# A helical minibinder against a bacterial YCII-related protein

## The starting design

The starting design was a 76-residue helical minibinder against a bacterial YCII-related domain-containing protein. All structures and binding outcomes here were computed, and none was tested experimentally.

Target sequence: MKKGDKLFVRIDYKNNELETTSQDFQDHVEYLKGVAAERYFVGGGFNNATSGMIIFEAKDLEDAKLISQKDPIIERNLYTTEVYEWELLILSDF

Starting binder: MNELIRLMEQLKNTDDVEEQKRLLIEASRVGDELIRAKKGLGDPEIKEALDELEQYFQKALWSMDDDEFFEAIARN

Binder helix 3 made most of the contacts. Its F57, Q58, L61 and W62 lay along a target helix bearing S22, F25, V29 and L32, while its K47 and E54 formed salt bridges with target E19 and K14, respectively. On binder helix 2, D32 hydrogen-bonded to target S22, and I35 rested against target E19 and T21.

Each trial altered the binder and was compared with the baseline, the best design up to that point. Changes were carried forward only when a trial became the new baseline.

## The face toward the target helix, and helix 1

Trial 1 combined L50->N + W62->R + I73->N. L50 had grazed target E19, W62 had covered target V29 and L32, and I73 had touched target Q26. The result was a large predicted loss, and the binder could not be placed reliably. Replacing hydrophobic side chains with polar ones probably removed needed packing, though no single change could be blamed.

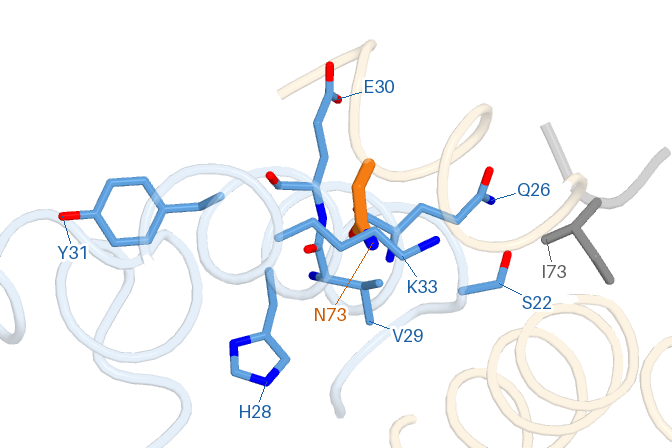
I73->N, overlaid on the earlier pose near target S22, Q26 and V29, with the old side chain gray, the new one orange and target residues blue. The close-ups each come from a single predicted structure, whose polar contacts are dashed; only those that persist from model to model count as bonds in the text.

Trial 2 made L61->F on helix 3, where the leucine met target F25 and V29. Predicted binding stayed about the same. The ring kept those neighbors and reached target Q26, but the added contact brought no evident benefit in this setting.

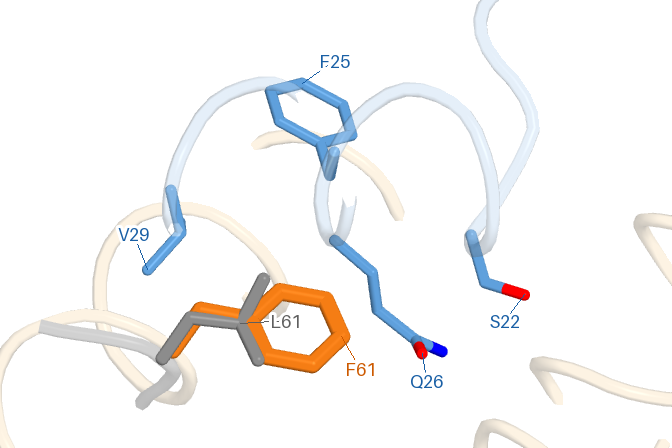
L61->F beside target F25, Q26 and V29.

In trial 3, Q58->H replaced a glutamine lying against target F25. This was expected to neither help nor hurt. Histidine stayed on F25 and hydrogen-bonded to target H28, a bond that may only have repaid the cost of taking polar groups out of water.

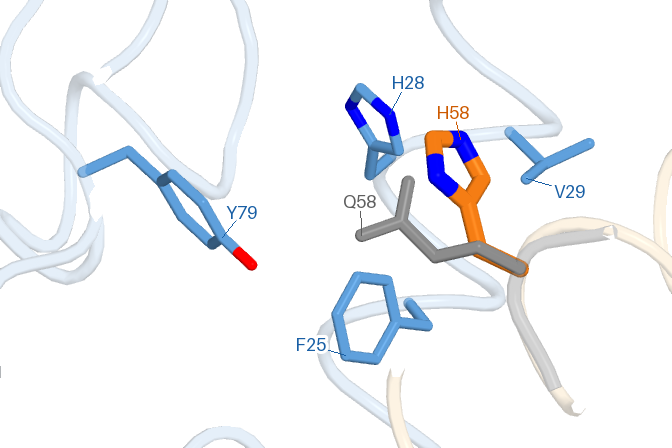
Q58->H with target F25, H28 and Y79.

Trial 4 tested E9->R on helix 1, at a position with no lasting target contact. Expected affinity was essentially unchanged. Arginine found no partner either, so the charge reversal was probably too remote to matter.

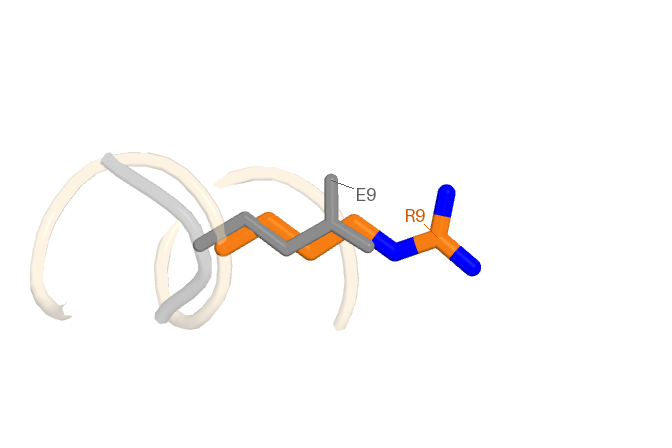
E9->R, with no target residue near enough to show.

## The central stretch of helix 3

Trial 5 brought together Q55->I + Q58->R + W62->Y. Q55 had only brushed target T50, Q58 lay on target F25, and W62 on target V29 and L32. The set was predicted to boost binding and became the baseline.

I55 settled against the target loop at N47, A49 and T50. R58 kept its F25 contact and hydrogen-bonded to target Y79 and the backbone of target T50 and S51. Y62 retained the tryptophan's partners, reached target G44 and hydrogen-bonded to target H28. Each suited its surroundings, with a hydrocarbon against the loop, a long donor near backbone carbonyls and a ring with a polar tip, but their contributions could not be separated.

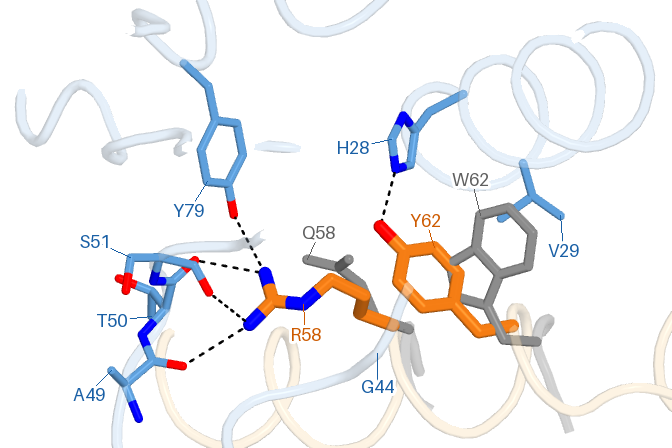
W62->Y and Q58->R among target H28, V29, G44, T50, S51 and Y79.

Trial 6 introduced F57->R, removing a ring that leaned on target S22 and F25. It gave a predicted gain and was carried forward. Arginine hydrogen-bonded to target S22 and the backbone of target T20, while binder L61 lost touch with target V29. The polar start of the target helix apparently suited a hydrogen-bond donor better than a nonpolar ring.

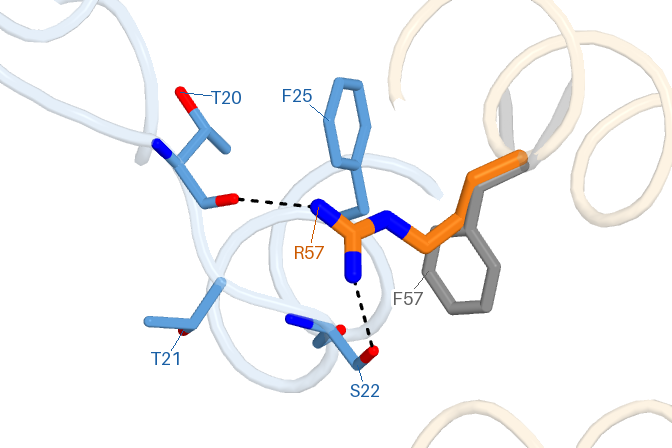
F57->R near target T20, S22 and F25.

Trial 7 returned to L61->F, with the leucine now touching only target F25. The change was expected to enhance affinity and joined the baseline. F61 spanned target S22, F25 and Q26. Since the same substitution had been neutral in trial 2, its value seemed to depend on its neighbors, perhaps because the ring replaced packing on F25 given up with binder F57.

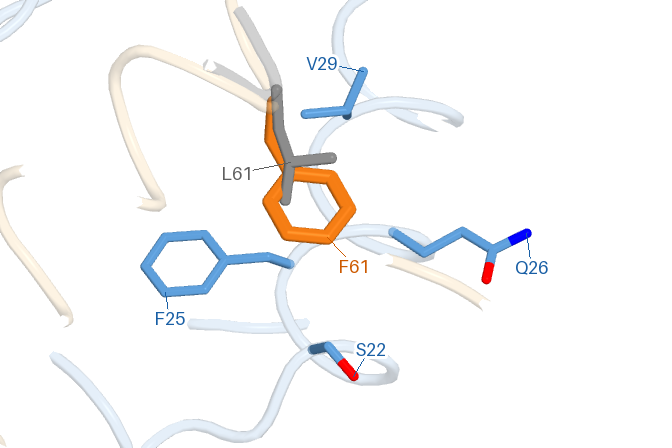
L61->F alongside target S22, F25 and Q26.

Trial 8 tried F61->I at that same contact with target S22, F25 and Q26. Binding was predicted to diminish sharply. Isoleucine touched target F25 and V29 but missed S22 and Q26, and binder R58 lost its hydrogen bond to target Y79. A shorter, beta-branched side chain probably could not fill the space as the ring had.

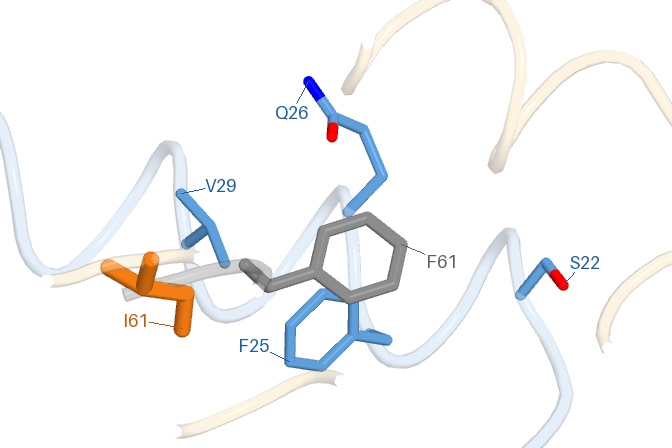
F61->I with target S22, F25, Q26 and V29.

## The flanks of the interface

Trial 9 made D32->S + I55->V + A74->L. D32 had hydrogen-bonded to the side chain and backbone of target S22, I55 had lain against target N47, A49 and T50, and A74 on helix 4 had touched target Q26. Together they were expected to hurt considerably. S32 bonded to target E19 instead, V55 no longer reached A49, and L74 met S22. Losing the aspartate's bonds was a plausible cause, but this trial did not isolate it.

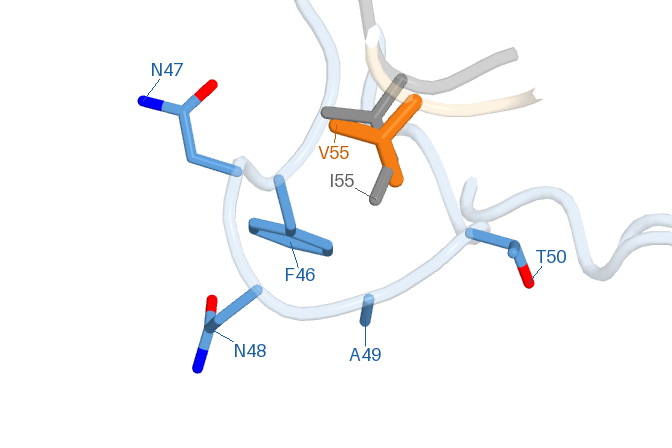
I55->V against the target loop from F46 to T50.

Trial 10 combined R29->K + Y62->I + M64->G. R29 had no stable partner, Y62 contacted target H28, V29, L32 and G44, and M64 touched target K33. A large predicted loss followed. None of the new residues held a contact with the target. Removal of the tyrosine ring was the likeliest reason, although the flexible glycine may have contributed.

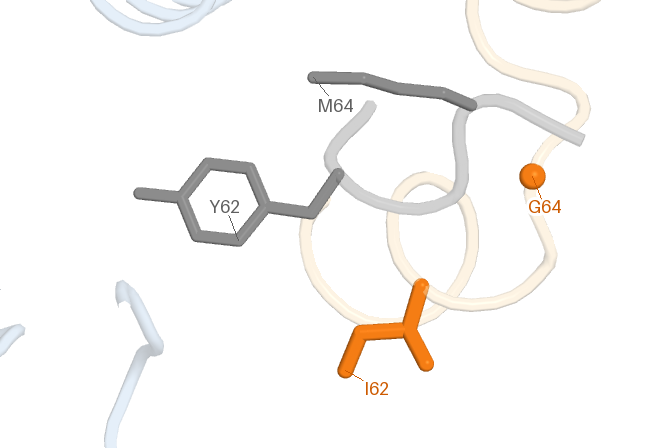
Y62->I and M64->G, with the earlier binder overlaid on the new pose and no target residue close enough to show.

In trial 11, D32->M replaced the aspartate that touched target T21 and bonded to target S22. This was expected to reduce affinity greatly. Methionine lay against target E19, and binder K47 lost its salt bridge to that residue. A carboxylate is well suited to accepting hydrogen bonds from an exposed backbone NH at the start of a helix, a role methionine probably could not fill.

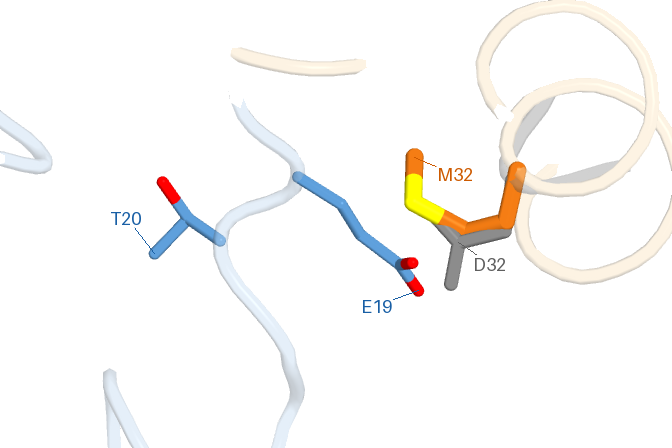
D32->M near target E19 and T20, with the earlier binder overlaid on the new pose.

Trial 12 made A74->M, where the alanine touched target Q26. It was predicted to boost binding and became the baseline. M74 itself kept no regular target contact, while binder D67 gained a hydrogen bond to Q26 and binder R57 bonded to target S22. The contacts did not clearly explain the gain, which may have come indirectly from a shift in helix 4.

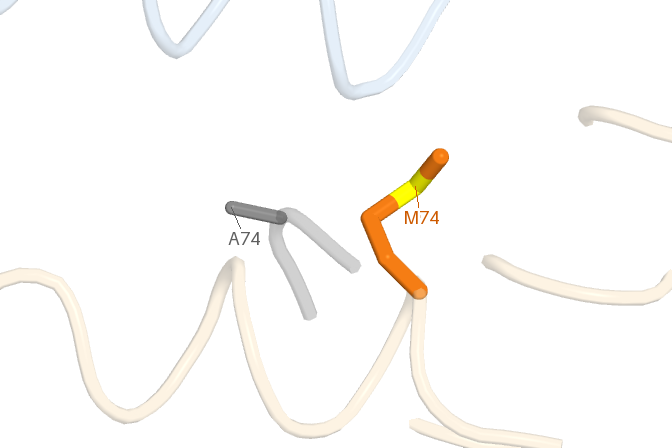
A74->M, with the earlier binder overlaid on the new pose and no target residue within drawing range.

## Contacts with the target's loops and the ends of its helix

Trial 13 tested I35->R + E54->S + I55->Q. I35 had rested on target E19 and T21, and I55 on target N47, A49 and T50. E54 had paired with target K14, touched F25 and hydrogen-bonded to Y79. The predicted loss was severe, with no trustworthy binding arrangement. Giving up hydrophobic packing and a salt bridge together probably left too little to hold the binder in place.

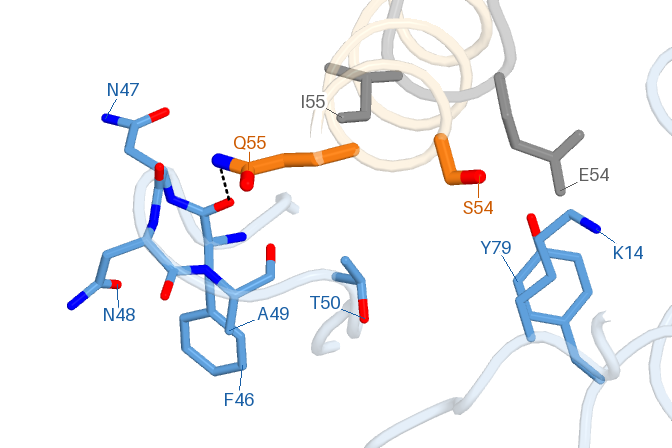
I55->Q and E54->S near target K14, N47, A49, T50 and Y79.

Trial 14 made only E54->Q, neutralizing the partner of target K14 and Y79. Even this conservative change was expected to hurt badly. Glutamine touched target T20 and F25 but kept neither the salt bridge nor the hydrogen bond, and binder R58 also let go of Y79. Binder D51 paired with K14 instead, evidently without compensating. Because the two side chains are similar in size, the result pointed to a need for the carboxylate.

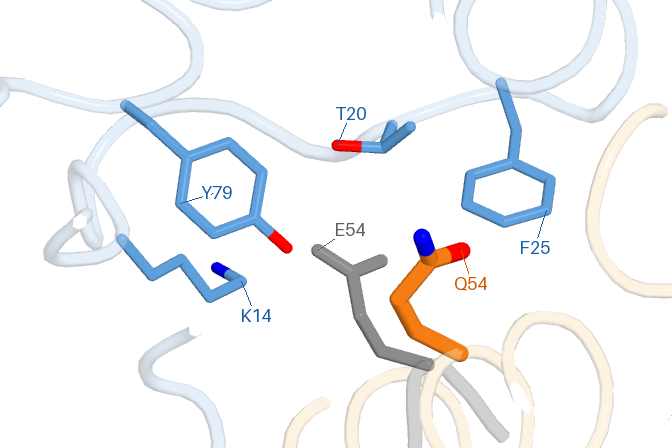
E54->Q among target K14, T20, F25 and Y79.

Trial 15 isolated D32->S at the contact with target T21 and S22. On its own, it was predicted to diminish binding steeply. As in trial 9, serine bonded to target E19 rather than S22. As with methionine, binder I35 lost target T21 and binder K47 lost its salt bridge. The aspartate therefore seemed to position this whole edge of the interface.

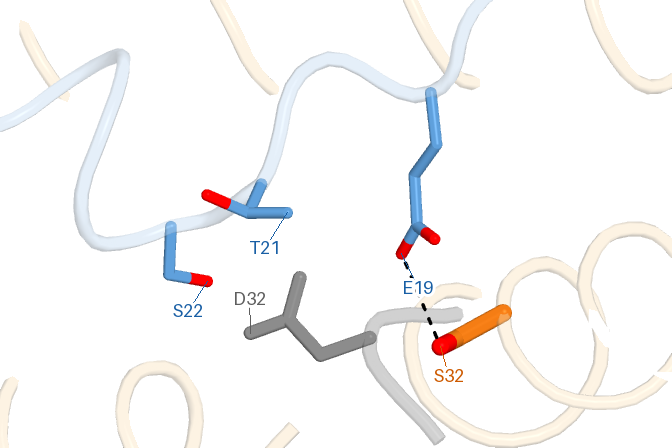
D32->S beside target E19, T21 and S22.

Trial 16 applied Y62->L to the ring that bonded to target H28 and covered V29, L32 and G44. Expected affinity fell a long way. Leucine, like isoleucine in trial 10, made no persistent contact. Both tryptophan and tyrosine had reached this patch, suggesting that it needed an aromatic ring's length and breadth as well as hydrophobicity.

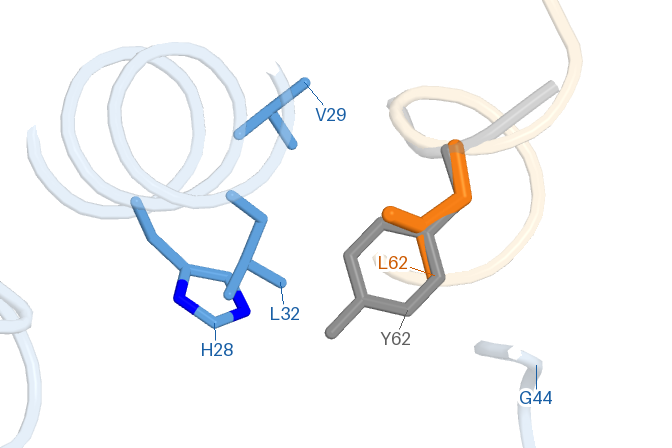
Y62->L facing target H28, V29, L32 and G44.

Trial 17 combined I35->Y + L50->H + I73->A. I35 had contacted target E19 and T21, L50 had touched E19, and I73 had touched target S22. The outcome was a large predicted loss. Y35 added contact with target L18 and a hydrogen bond to the E19 backbone, H50 stayed on E19, and A73 hardly reached S22. Binder F70 also left S22, so weakened helix 4 packing may have outweighed the new contacts, though the changes were not tested separately.

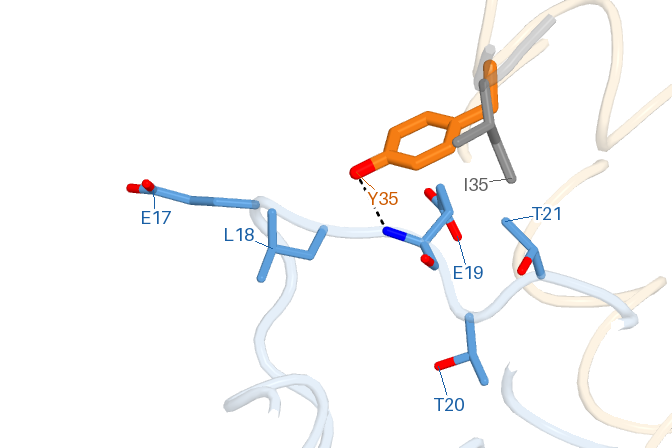
I35->Y along the target loop at L18, E19 and T21.

## The final design

The best design was the baseline from trial 12, carrying Q55->I + F57->R + Q58->R + L61->F + W62->Y + A74->M. Its interface was modelled with confidence, and it represented a large predicted gain over the start.

Final binder: MNELIRLMEQLKNTDDVEEQKRLLIEASRVGDELIRAKKGLGDPEIKEALDELEIYRRKAFYSMDDDEFFEAIMRN

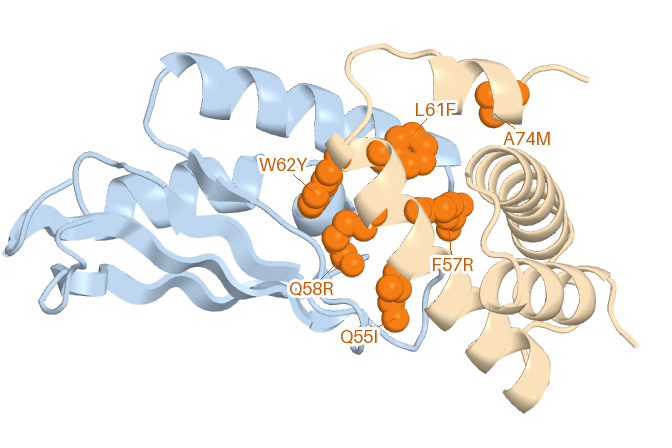
The final complex, with the target pale blue, the binder pale orange and side chains that differ from the start as orange spheres.

## What the target wants from a binder

The predictions favored carboxylates at binder positions 32 and 54: aspartate bonding to target S22, and glutamate bridging target K14 and Y79. They also favored aromatic rings along the target helix, with F61 over target S22, F25 and Q26, and Y62 over target H28, V29, L32 and G44. Arginine was preferred to phenylalanine at position 57, where it could donate hydrogen bonds to target T20 and S22.

Binder I55 against the target's N47 to T50 loop and R58 reaching the target's T50 backbone and Y79 were supported only as a group with Y62. Methionine was favored at position 74, for unclear reasons. Binder I35, L50 and I73 supplied surrounding packing and were replaced only in combinations, all of which were predicted losses.

The predictions argued most clearly against neutralizing D32 or E54, and against exchanging F61 or Y62 for smaller aliphatic side chains.